Nanobody design against a DUF1858 domain-containing protein from Paenibacillus

Target sequence: MNKTLDLTKTVFDLCATDPEIIRIMQSLGFEQIANPVLLNTAGRIMTIPRGAKARGIDMDVIMDTFEREGYHVIGKEGNRNE

Starting nanobody, numbered sequentially along the chain: QVQLQESGGGSVQAGGSLRLSCVASGSISRIHITDWYRQAPGKQRELVAGITSSGRITYGDFVKGRFTISRDNAKNTVYLQMDSLKPEDTAVYYCAAVLVTSSRRAGRYWGHGTQVTVSS

This is the structural model for those sequences.
């Protein structure tokens, strides 16, 4: 469906696919996520779970926000590290 | 710094109505989700109703049209109108929110709860 959040994709790929994902992330305090210079460099290897860990934001907060906005969240079971 | 304050709880006879309010205050930049949960003694906490900043609404299956969630953005207040109350609705009702603080940190916050008691 057109409202899918795949947590395995890079921030660059997510921005290219669905800019609303990027706007929601900005509103959650990820101000740098839409910076075009960083998006085209670090964003090509950064994922939402890695960014959340770096900022100390619980992934449950992020996933709940997207799910309540109608997104189907996938790719979340891949990390046993927590 | 961030506080959620519930009000409007109390005792009512079966078939009666109550209106709960949740007021969010403190250093808040924006609120993404406001929910009502409830927990009866010996039971797990369960979602009653939730509303997002975009206006999407969710209700727990047990609500069956008896409760209505609404929001007043000017007052930073979310309401839960509870009609046709049953003794099974007896519980502590909690307001919870996903929000971003003025320091740009997203988090989940909980109120202290308000008791609802429905007598047969």
């Amino acid at each position: 469906m057109n409202k899918t959040l795949d947590l395995t994709k890079t921030v660059f790929d997510l921005c290219a696919t669905d800019p609303e994902i990027i706007r929601i992330m900005q509103s959650l305090g990820f101000e740098q996520i839409a910076n075009p210079v960083l998006l085209n460099t670090a964003g090509r290897i950064m994922t939402i779970p890695r960014g959340a860990k770096a900022r100390g934001i619980d992934m449950d907060v992020i996933m709940d926000t997207f799910e309540r906005e109608g997104y189907h969240v996938i790719g979340k079971e891949g990390n046993r590290n927590e | 710094q961030v506080q959620l304050q519930e009000s409007g709880g109390g005792s009512v006879q079966a078939g009666g109505s109550l209106r709960l309010s949740c007021v969010a205050s403190g250093s808040i930049s924006r609120i993404h989700i406001t929910d009502w949960y409830r927990q009866a003694p010996g039971k797990q906490r369960e979602l009653v109703a939730g509303i997002t900043s975009s206006g999407r609404i969710t209700y727990g299956d047990f609500v069956k049209g008896r409760f209505t969630i609404s929001r007043d953005n000017a007052k930073n207040t979310v309401y839960l109108q509870m009609d046709s109350l049953k003794p099974e609705d007896t519980a502590v009702y909690y307001c919870a929110a996903v929000l971003v603080t003025s320091s740009r940190r997203a988090g989940r916050y909980w109120g202290h709860g308000t008791q609802v008691t429905v007598s047969s």

All structures and binding outcomes here are predicted by computation, and none has been measured.

1. What does H32→L do in the nanobody's CDR1? It scores above the starting design and becomes the baseline. The histidine's hydrogen bond to the backbone of target S27 is lost, but leucine still lies against target S27 and L28. Next door, binder I33 shifts its contact from target D64 to T65. A nonpolar neighbor for target L28 seems to be worth more than the hydrogen bond.

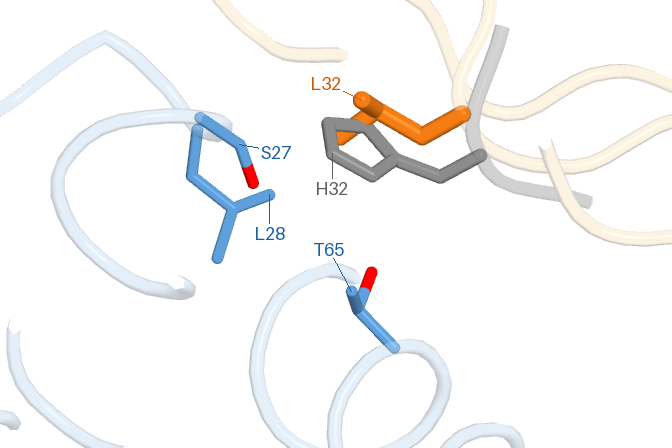
H32→L beside target S27, L28 and T65, with the old side chain gray, the new one orange and target residues blue. Throughout, dashed lines are the polar contacts of just the one model drawn; the text counts only contacts that most of the models share.

2. How does V100→W fare in CDR3? The variant falls far below the baseline. Valine rests against target L28, whereas with tryptophan no reliable complex is predicted. Both residues are hydrophobic, so the likely trouble is the bulk of the double ring.

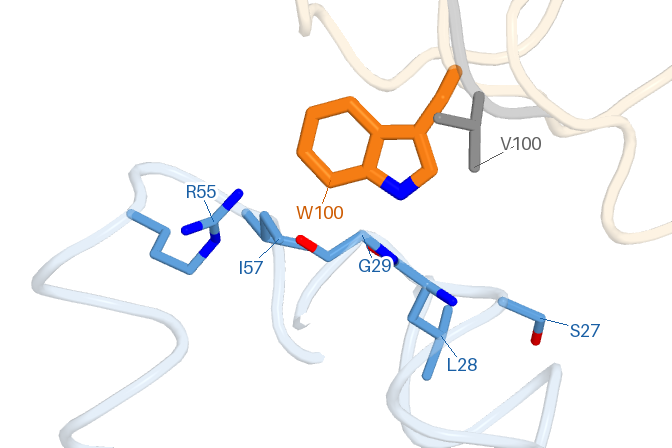
V100→W with target S27, L28, G29, R55 and I57.

3. What comes of G50→D/R105→Y, in CDR2 and CDR3? The pair scores far below the baseline. Binder G50 only grazes target R68, while binder R105 hydrogen-bonds to the backbone of target G56. The variant has no dependable placement on the target. Aspartate may be crowded where glycine fits, or tyrosine may be a poor substitute for flexible arginine, and this trial cannot tell which.

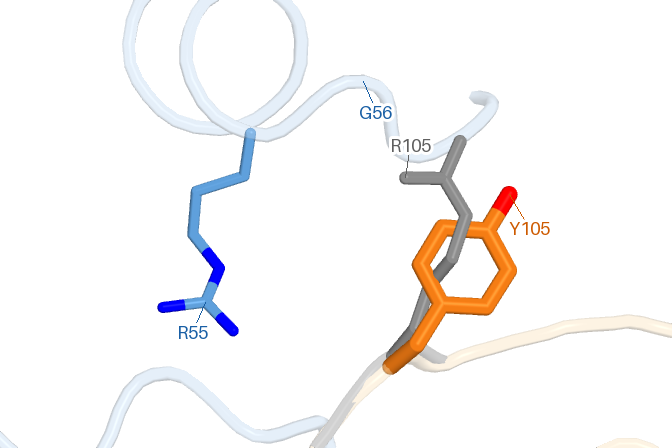
R105→Y near target R55 and G56, with the variant laid onto the earlier design's pose.

4. Where does R30→Y/T58→S, in CDR1 and CDR2, leave the design? It ends up far below the baseline. Binder R30 lies against target S27 and hydrogen-bonds to its backbone, while binder T58 has only a faint contact with target R68. After the changes, the binding position is uncertain. Replacing R30 looks the likelier cause because it has more to lose, but neither change is tested alone.

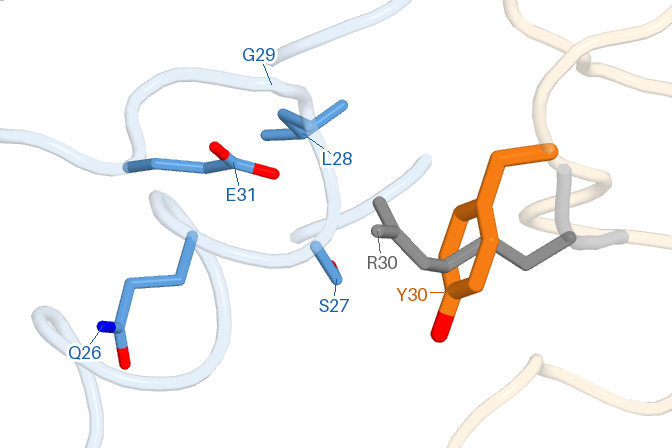
R30→Y alongside target Q26, S27, L28, G29 and E31.

5. What is the effect of R104→G/G107→R, both in CDR3? This pair scores above the baseline and is carried forward. Glycine at 104 gives up a salt bridge with target E31 and a backbone hydrogen bond to target R55, and position 107 only brushes target V61 before and after. Elsewhere, binder R30 gains a hydrogen bond to the backbone of target Q26, binder V98 meets target V61, and binder R105 meets target I57. Binder V100 loses contact with target L28, as does binder A106 with target I57. The benefit may come from the loop resettling, though neither change can claim it alone.

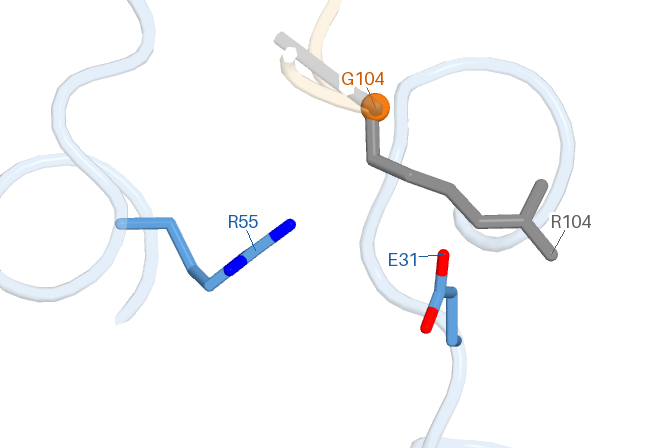
R104→G with target E31 and R55.

6. How does V98→I, in CDR3, compare? It scores above the baseline and takes its place. Both side chains sit against target V61, and isoleucine's extra carbon plausibly fills that hydrophobic contact better. An unfavorable close approach between two negative charges, binder D35 and target D64, also disappears.

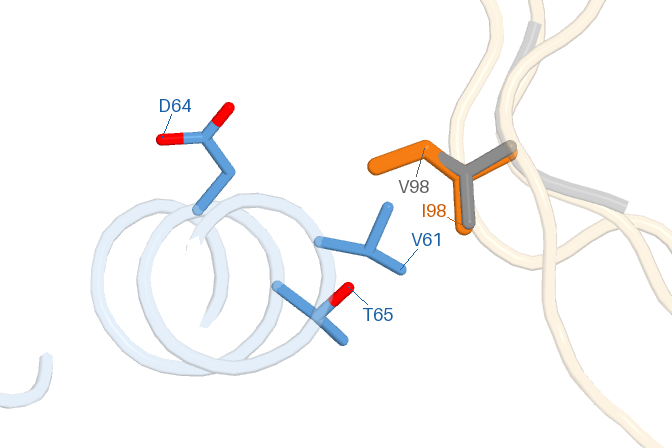
V98→I next to target V61, D64 and T65.

7. What happens with L32→H/G104→R, which restores two starting residues? The design drops below the baseline. Histidine recovers its hydrogen bond to the backbone of target S27. Arginine, however, only skims target L28, G29 and E31, without its former salt bridge. The result agrees with trial 1 in favoring leucine at 32, although the arginine may share the cost.

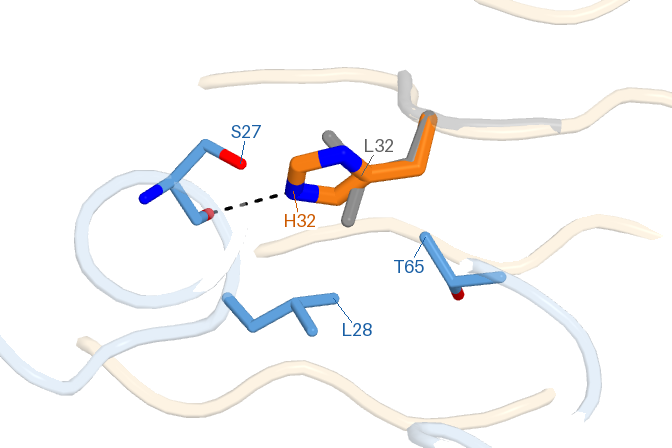
L32→H by target S27, L28 and T65.

8. What does A106→F bring to CDR3? It puts the design far below the baseline. Alanine nestles against target L28, and the two residues share a backbone-to-backbone hydrogen bond. With phenylalanine, the prediction finds no convincing complex. Such a bond needs the chains close together, which probably leaves little room for a ring.

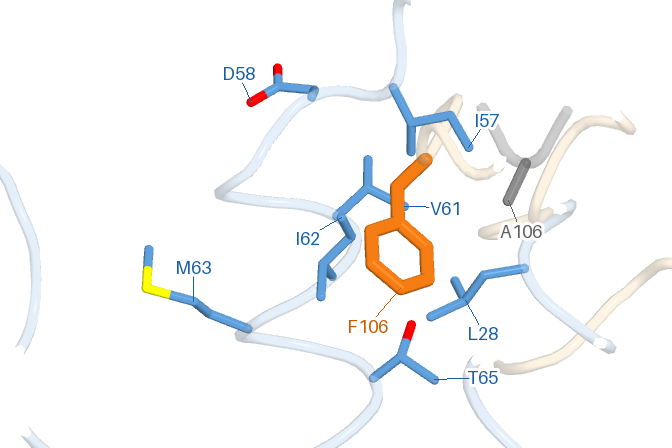
A106→F among target L28, I57, D58, V61, I62, M63 and T65, with the variant laid onto the earlier design's pose.

9. How does the design respond to R108→P in CDR3? It scores far below the baseline. Arginine forms a salt bridge with target D64, and the proline variant cannot be placed reliably. Proline removes the positive charge and also restricts the backbone, so either the lost bridge or a distorted loop could be responsible.

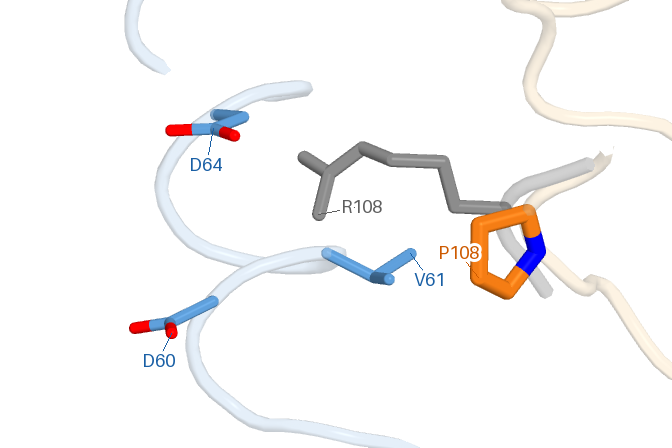
R108→P near target D60, V61 and D64, with the variant laid onto the earlier design's pose.

10. What difference does G104→Q make in CDR3? It scores about level with the baseline, so glycine stays. Glycine lightly touches target L28 and G29, while glutamine makes a hydrogen bond from its own backbone to target R55. That bond brings no evident gain. Along with the dispensable salt bridge in trial 5, this suggests that the side chain at 104 contributes little.

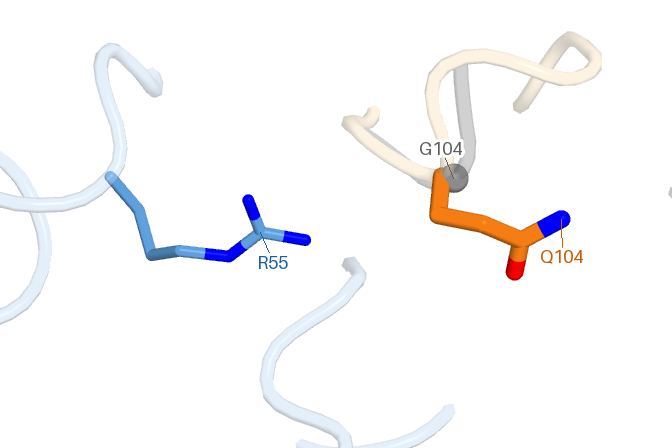
G104→Q with target R55.

11. How does G50→A/S53→G/R56→V play out in CDR2? The trio scores below the baseline. Position 50 stays at the fringe of target R68, and position 53 has no lasting target contact either way. Binder R56 lies against target E69 but also near the like-charged target K3. Valine removes that repulsion, yet only grazes target R68 and E69. Binder Y37 gains a hydrogen bond to target R68. With gains and losses mixed, the contacts do not clearly explain the decline.

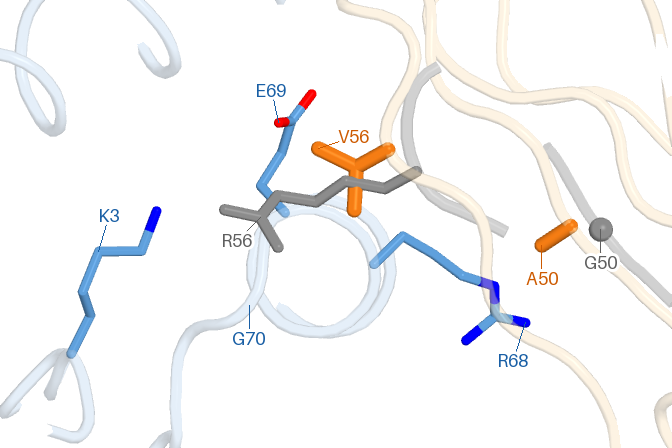
R56→V and G50→A with target K3, R68, E69 and G70.

12. What follows from T58→P/A106→Q, in CDR2 and CDR3? The result is far below the baseline. Binder T58 is marginal to target R68, whereas binder A106 holds target L28 through side chain and backbone. No trustworthy arrangement emerges for the variant. Glutamine could crowd position 106 as phenylalanine seems to, but proline could also disturb the strand at 58.

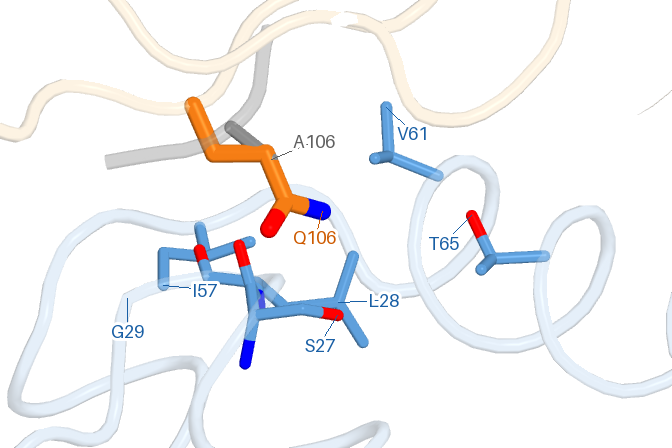
A106→Q with target S27, L28, G29, I57, V61 and T65, the variant laid onto the earlier design's pose.

13. What about D35→Q/S53→R/A106→L, one change in each CDR? Together they score far below the baseline, and the prediction cannot settle on a complex. Glutamine lacks the charge behind binder D35's salt bridge with target R68, and leucine enlarges the alanine beside target L28. Binder S53 has no consistent contact to lose. The cause is not isolated, but this again fits a need for a small residue at 106.

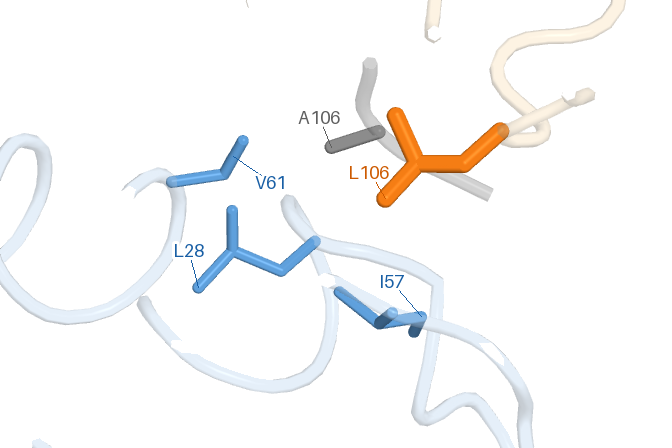
A106→L facing target L28, I57 and V61.

14. How does T52→N/S54→G/R56→T turn out in CDR2? It scores above the baseline, and all three changes are kept. Binder T52 simply leans on target R68, whereas asparagine hydrogen-bonds to that residue's backbone. Position 54 loses a faint contact with target E69. Threonine at 56 gives up both the contact with target E69 and the repulsion from target K3, and just brushes target R68. Binder L47 also parts from target R68. The new hydrogen bond is a plausible source of the gain, since trial 11 also removes R56 without a net benefit, but the credit belongs to the set.

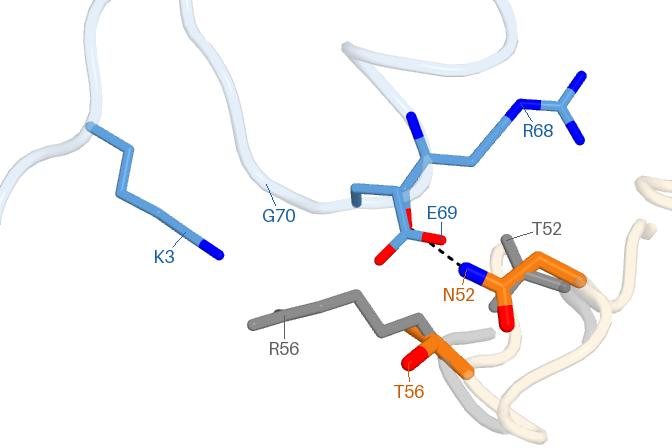
R56→T and T52→N with target K3, R68, E69 and G70.

15. What results from I33→S/I98→P, in CDR1 and CDR3? The design scores far below the baseline. Binder I33 lies across target T65 and R68, and binder I98 covers target V61. Without them, the nanobody's position is unresolved. Both changes remove hydrophobic surface facing the same target helix, and proline may also reshape CDR3, so either could be the cause.

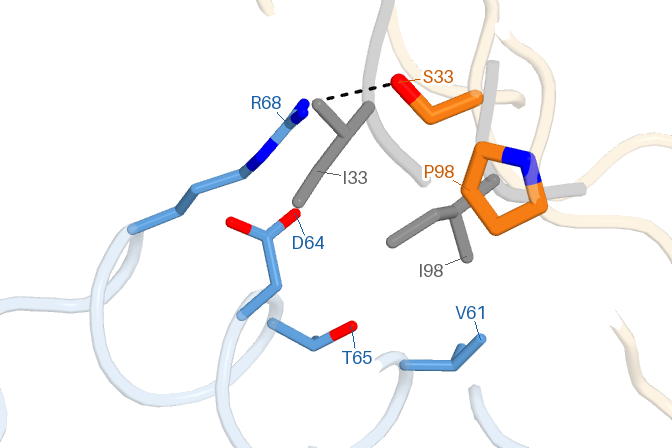
I33→S and I98→P opposite target V61, D64, T65 and R68.

16. How does D35→E/I98→A, in CDR1 and CDR3, measure up? It lands far below the baseline, with no reliable complex predicted. Glutamate keeps the negative charge that pairs with target R68, but its extra length may misplace it. Alanine is probably too short to cover target V61 as isoleucine does. The two effects cannot be separated here.

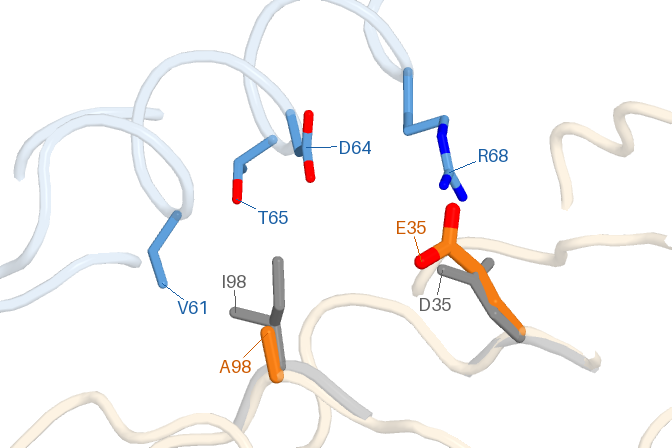
I98→A and D35→E with target V61, D64, T65 and R68, the variant laid onto the earlier design's pose.

17. What does I98→F do in CDR3? This change scores far below the baseline. Isoleucine fits against target V61, but the phenylalanine variant has no credible docked position. Given the other residues tried at 98, the site appears to select for size and shape as well as hydrophobicity, with isoleucine ahead of valine and an aromatic ring too bulky.

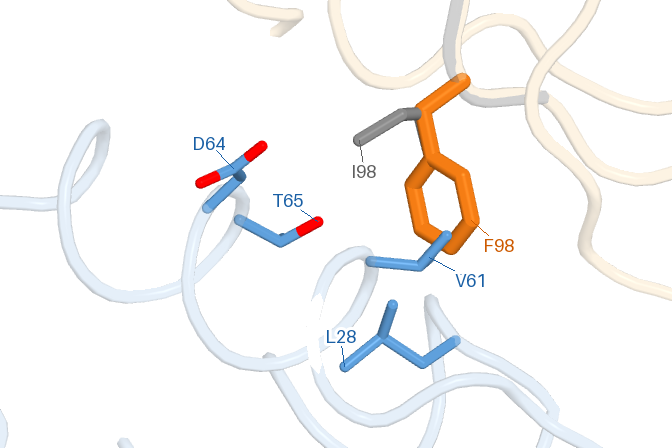
I98→F near target L28, V61, D64 and T65, with the variant laid onto the earlier design's pose.

The best design overall comes from trial 14 and carries H32→L/T52→N/S54→G/R56→T/V98→I/R104→G/G107→R. It scores far above the starting nanobody, and its interface is predicted with confidence.

Final sequence: QVQLQESGGGSVQAGGSLRLSCVASGSISRILITDWYRQAPGKQRELVAGINSGGTITYGDFVKGRFTISRDNAKNTVYLQMDSLKPEDTAVYYCAAILVTSSGRARRYWGHGTQVTVSS

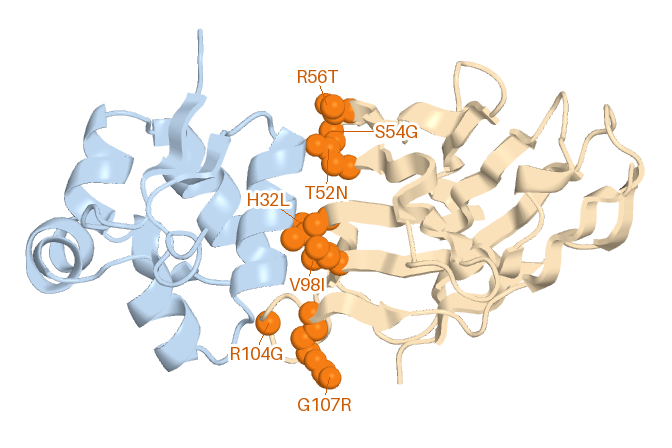
The whole final complex, with the target pale blue, the binder pale orange and the side chains that differ from the start as orange spheres.

Against this target, the predictions favor closely fitted aliphatic side chains: binder L32 against target S27 and L28, binder I33 against target T65 and R68, and binder I98 against target V61. They also favor a small residue at binder 106, where alanine touches target L28 and bonds to its backbone.

The favored design pairs binder D35 with target R68 and binder R108 with target D64 in salt bridges. Its other polar anchors reach the target's backbone: binder R30 to Q26 and S27, binder N52 to R68, and binder R105 to R55, with R105 also resting on target I57. Support for I33, D35, R30, N52 and R105 is less direct, because each is changed only in combination. Binder 104 accepts glycine or glutamine, and a salt bridge to target E31 appears unnecessary.

The predictions disfavor large aromatic rings at binder 98, 100 and 106, proline at 108, and combinations that strip the isoleucines at 33 and 98 or alter D35.